The target was an HTH marR-type domain-containing protein from Pseudomonadota.

Target sequence: MTRLEIGVGSLKKAAAEFVKTAHALEKGATVRRREQLFFADMPTLLKTLTSERWRMVEHLKRNGPLSINALARQLGRNYKNVHGDVRRLMEIGLVERLEDGRIRVPYSSIIAELKMAA

Starting antibody Fv, with VH and VL each numbered sequentially: VH: EVQLQQSGPGLVKPSQTLSLTCAISGDSVSNSAAMWNWIRQSPSRGLEWLGRTEYMNKWWNDYAVSVKSRITINPDTSKNQFSLQLNSVTPEDTAVYYCARMVDDDDDDDDDSDRFVWGQGTMVTVSS VL: QAVVTQPASVSGSPGQSITISCTGTSSDIGRNNYVSWYQQHPGKAPKLIIYENSKRPSGISYRFSGSKSGNTASLTISGLQAEDEANYYCSSYSGDNSFGGGTKVTVL

Every structure and outcome here came from computer prediction, and none was confirmed by experiment.

## Design 1: VH M56N

We begin in CDR-H2, where VH M56N replaced a methionine nestled against the target's His83, Val86, Arg87 and Met90. Relative to the starting design, our first incumbent, it was predicted to strongly disfavor complex formation. No reliable placement of the binder emerged, so we can only infer that a short, polar asparagine was a poor substitute on that partly hydrophobic patch. Methionine stayed.

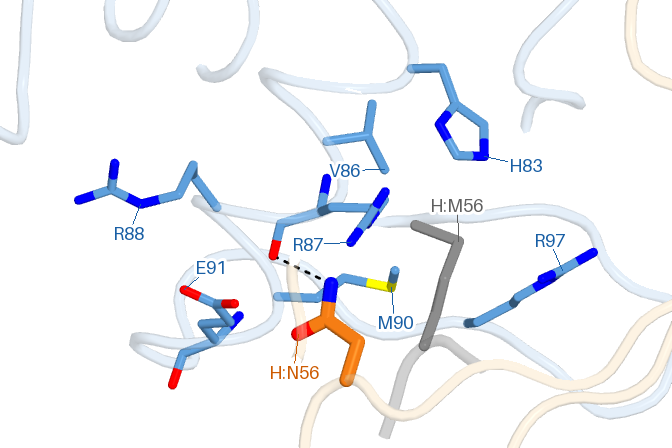
VH M56N, with the old side chain gray, the new one orange, and target residues including His83, Val86, Arg87 and Met90 blue. These views use one predicted model apiece and draw its polar contacts as dashes; the description keeps to bonds found in a majority of the models.

## Design 2: VH D105G

In CDR-H3, VH D105G replaced an aspartate that leaned on target Lys80 and shared a backbone-to-backbone hydrogen bond with it. The model expected binding to rise, and this became the incumbent. Glycine gave up the packing but kept the bond. Perhaps its flexibility let the loop settle more comfortably, or a very acidic loop benefited from shedding a charge.

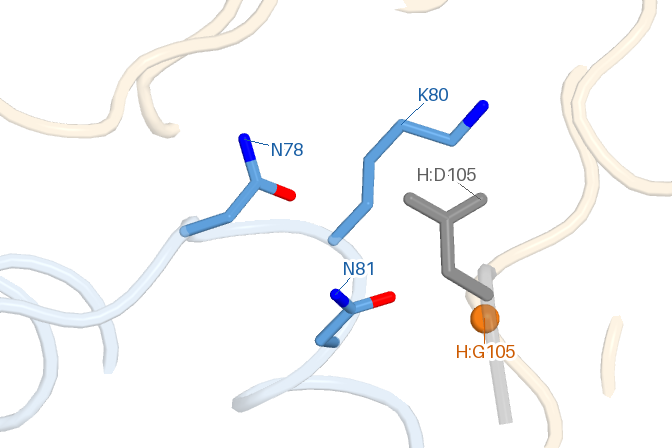
VH D105G beside target Asn78, Lys80 and Asn81.

## Design 3: VH D107E and VL Y93Q

VH D107E lengthened an acid paired with target Arg53, while VL Y93Q removed a ring resting on target Lys80. With both present, the binder's grip was predicted to stay about the same, so the incumbent remained. The glutamate found no lasting partner, and the glutamine only grazed target Tyr79. Apparently neither old contact was essential.

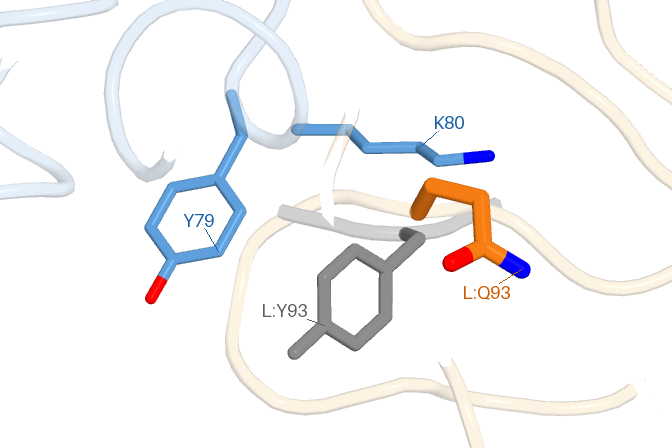
VL Y93Q beside target Tyr79 and Lys80.

## Design 4: VH D104Y and VL N33D

Next came VH D104Y with VL N33D. VH Asp104 had lain against target His83 and Gly84, hydrogen-bonding to the histidine and forming a salt bridge with target Arg87. VL Asn33 had merely brushed target Asn78.

Honestly, this mutant looked like a large step backward in the prediction, and it was dropped. The tyrosine packed against target Lys80 and His83 and still bonded to the histidine, but the salt bridge vanished, as did the backbone bond from VH Gly105. VL Asp33 remained peripheral. I suspect the tyrosine, though the replacements were not separated.

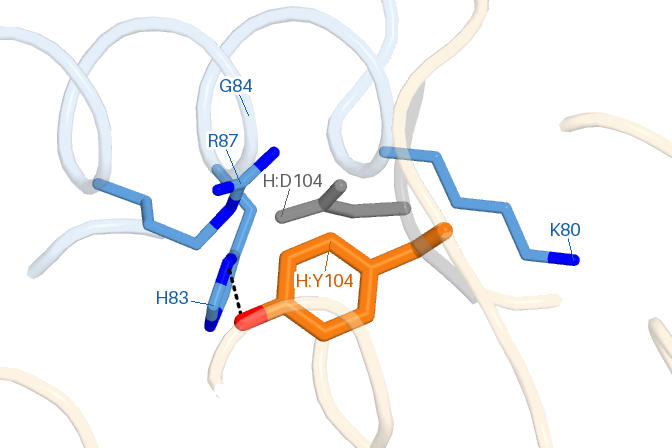
VH D104Y among target Lys80, His83, Gly84 and Arg87.

## Design 5: VH D104F and D107P

VH D104F and D107P removed the acids paired with target Arg87 and Arg53, respectively. Against the incumbent, they seemed to weigh heavily against complex formation in the model, and neither was kept. The phenylalanine lay on target Lys80 and His83, and the proline on target Gly84. Both salt bridges disappeared, along with hydrogen bonds to target His83, Lys80 and Arg87. Nonpolar packing probably could not repay those losses.

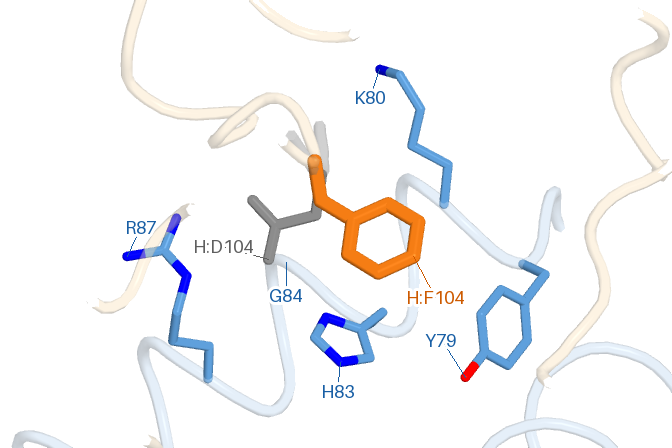
VH D104F among target Tyr79, Lys80, His83, Gly84 and Arg87.

## Design 6: VH D104W and VL S94R

VH D104W replaced that same partner of target His83 and Arg87, while VL S94R changed a serine skimming target Asn69 and Tyr79. The model expected binding to fall, and the incumbent stood. The new arginine touched as lightly as the serine had, and the tryptophan sat against target Lys80 and His83. Notice that every aromatic tried here came with loss of both the salt bridge and the neighboring glycine's backbone bond, suggesting that a small acid suited this spot.

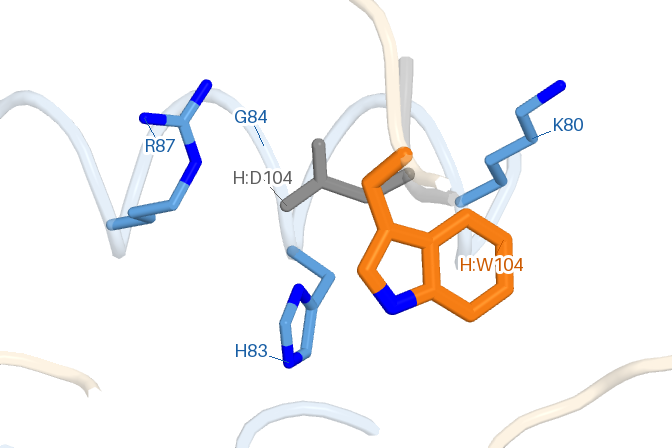
VH D104W among target Lys80, His83, Gly84 and Arg87.

## Design 7: VL N32Y and Y34D

Over in CDR-L1, VL N32Y replaced an asparagine that ran along target Gly76, Arg77 and Asn78, hydrogen-bonding at either end. VL Y34D replaced a tyrosine that rested on target Asn78 and bonded to Asn81.

With this pair, the predicted hold on the target hardly moved, and neither was carried forward. The new tyrosine kept only packing against target Gly76, while the aspartate gained a hydrogen bond to target Asn78 and a salt bridge to Lys80. Gains and losses may have cancelled.

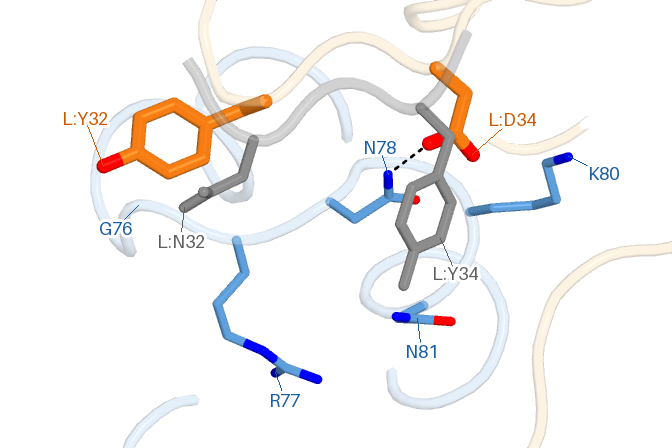
VL N32Y and Y34D beside target Gly76, Arg77, Asn78, Lys80 and Asn81.

## Design 8: VH V103F and D108E

VH V103F and D108E enlarged residues in glancing contact with target Lys80 and Lys47, respectively. Frankly, the computed result looked like a wash, leaving the incumbent in place. Both new side chains stayed at the fringe, where extra size presumably had little to offer.

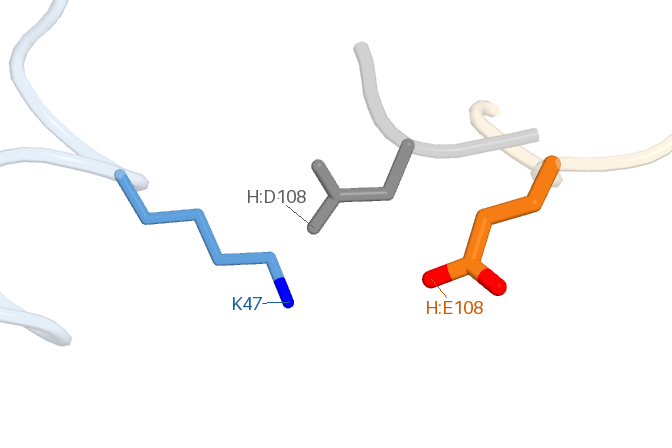
VH D108E near target Lys47, with the old binder overlaid on the new pose.

## Design 9: VL Y93R

VL Y93R put arginine in place of the tyrosine lying against target Lys80. Relative to the incumbent, it was predicted to disfavor complex formation and was discarded. The arginine settled on target Tyr79, while VH Ser32 lost its contacts with target Arg87 and VH Met56 came off target His83. Since glutamine had been tolerated here in a paired replacement, positive charge near the lysine seemed a likelier problem than losing the ring.

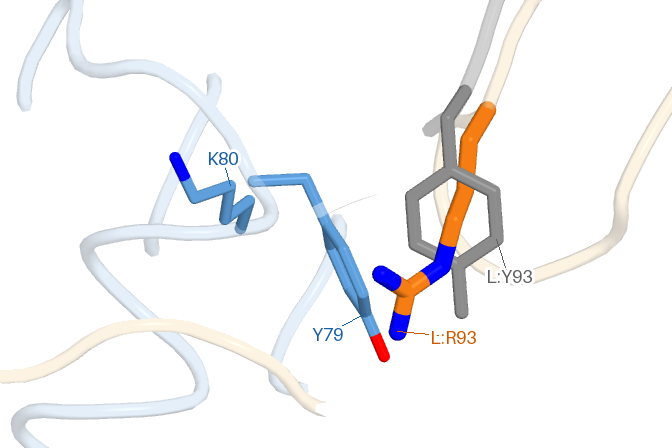
VL Y93R beside target Tyr79 and Lys80.

## Design 10: VH M35E and N57R

VH M35E replaced a methionine touching target His83, and VH N57R an asparagine that lay against target Met90 and bonded to its backbone. The model expected binding to decline, so both were left behind. The arginine preserved the old contacts, and the glutamate even added hydrogen bonds to target Tyr79 and His83. However, bonds to target Arg87 and Asn78 were lost elsewhere, and partly burying a charge may have cost more than the new bonds returned.

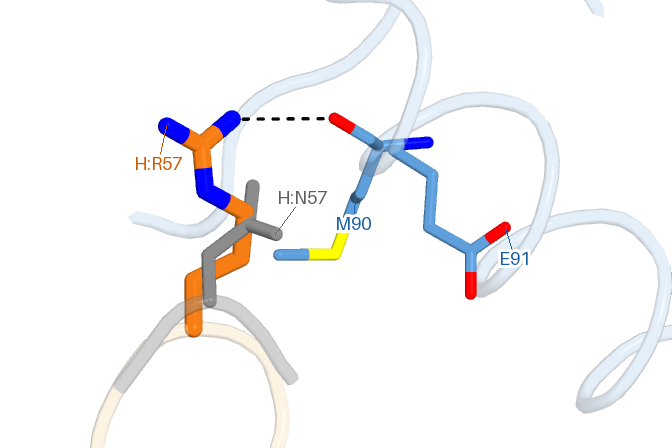
VH N57R beside target Met90 and Glu91.

## Design 11: VH S32D and VL S94D

VH S32D replaced a serine hydrogen-bonded to target Glu91 and, through its backbone, to Arg87. VL S94D replaced the serine lightly touching target Asn69 and Tyr79. With both present, the binder's grip was predicted to loosen, and the incumbent stayed. The aspartates gained salt bridges to target Arg87 and Arg73, respectively, but VH Asp32 also sat close to target Glu91. Trading a hydrogen bond for repulsion plausibly outweighed the gains.

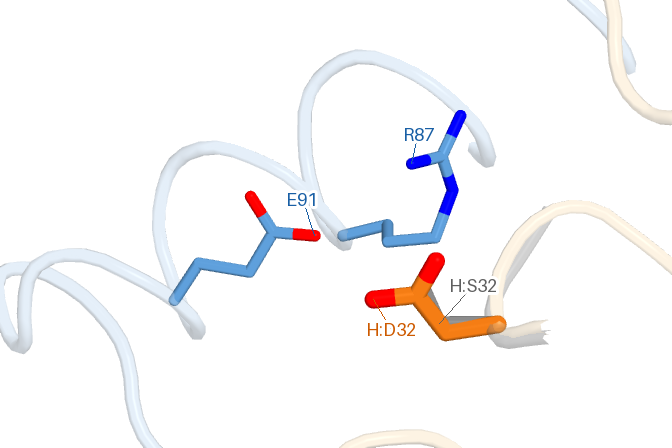
VH S32D beside target Arg87 and Glu91.

## Design 12: VL N33H

VL N33H changed the asparagine that just reached target Asn78. In truth, the modelled mutant looked no better or worse, and it was not kept. Histidine made the same faint contact, and although VL Asn32 lost its bond to target Gly76, this edge appeared forgiving.

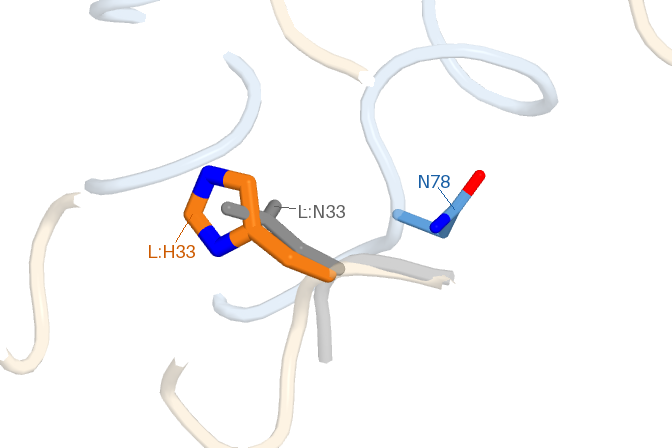
VL N33H near target Asn78.

## Design 13: VH D107L and VL Y93F

VH D107L removed the acid paired with target Arg53, and VL Y93F took the hydroxyl off the ring against target Lys80. Compared with the incumbent, the pair was predicted to favor complex formation, and both were carried forward. The leucine had no stable target contact, and the phenylalanine only brushed target Tyr79. Those contacts did not explain the gain, and neither replacement could take sole credit.

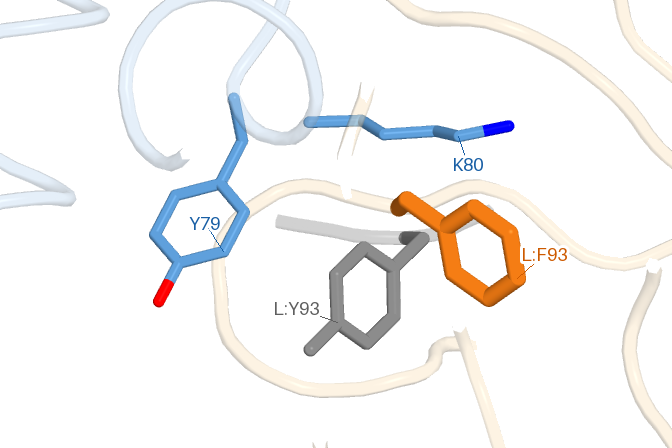
VL Y93F beside target Tyr79 and Lys80.

## Design 14: VH R115G

VH R115G removed a CDR-H3 arginine with no consistent partner on the target. The model expected binding to hold, so the incumbent was unchanged. The glycine grazed target Lys80, and neighboring VH Asp114 gained a backbone hydrogen bond to that lysine, apparently for little net benefit.

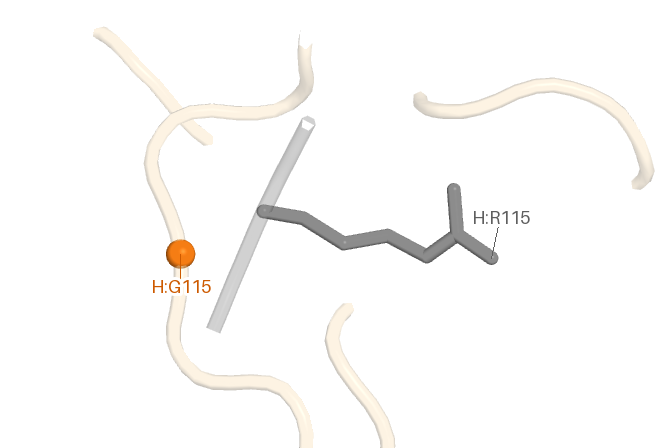
VH R115G, with the old binder overlaid on the new pose and no target residue near enough to draw.

## Design 15: VH L107E and R115G

Here VH L107E accompanied R115G, and neither old residue had steadily engaged the target. Provided both were present, the binder's hold was predicted to tighten, making this the incumbent. The glutamate only skimmed target Thr50, the glycine made no lasting contact, and VH Asp106 lost a salt bridge to target Arg53, so the contacts offered no clear explanation. Because R115G alone had changed little, the glutamate probably mattered, at least alongside that glycine, perhaps through general attraction to a basic surface.

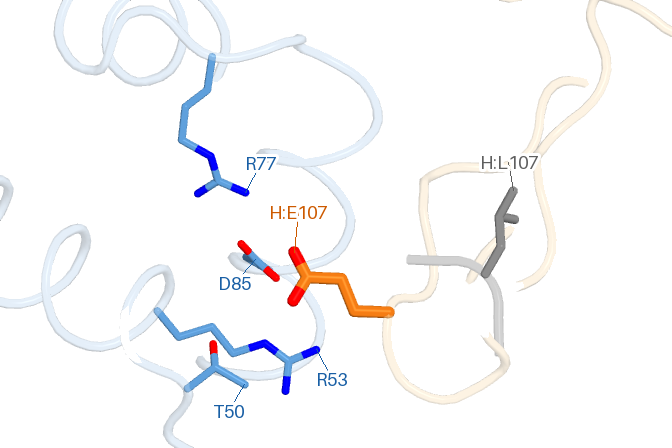
VH L107E with target Thr50, Arg53, Arg77 and Asp85, and the old binder overlaid on the new pose.

## What the predictions favored

Design 15 was the best overall, carrying VH D105G, D107E and R115G and VL Y93F. It was predicted to bind far better than the start, with moderate confidence in its interface.

Final sequence: VH: EVQLQQSGPGLVKPSQTLSLTCAISGDSVSNSAAMWNWIRQSPSRGLEWLGRTEYMNKWWNDYAVSVKSRITINPDTSKNQFSLQLNSVTPEDTAVYYCARMVDGDEDDDDDSDGFVWGQGTMVTVSS VL: QAVVTQPASVSGSPGQSITISCTGTSSDIGRNNYVSWYQQHPGKAPKLIIYENSKRPSGISYRFSGSKSGNTASLTISGLQAEDEANYYCSSFSGDNSFGGGTKVTVL

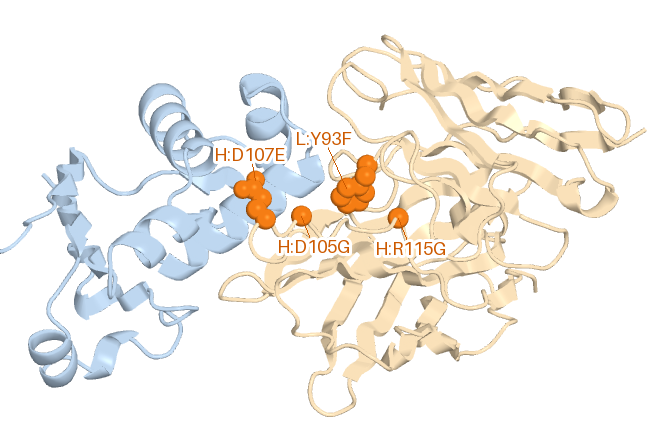
The whole final complex, with the target pale blue, the binder pale orange, and side chains that differ from the start as orange spheres.

So what did this target want? The predictions favored hydrophobic methionine at VH 56, against target Val86 and Met90, and a small acid at VH 104, engaging target His83 and Arg87. Around these, the best design kept neutral VH Ser32 and Met35, packed VH Trp60 against target Arg97 through Glu99, and presented acids to target Arg88 and Arg97. Glycine was favored at VH 105, while VH Glu107, VH Gly115 and VL Phe93 succeeded in combinations.

The predictions argued against a short polar residue at VH 56 and arginine at VL 93. With less certainty, because those replacements came in pairs, they also discouraged aromatics at VH 104 and acids at VH 32 or 35. Even on this basic surface, negative charge seemed welcome only where its neighbors suited it.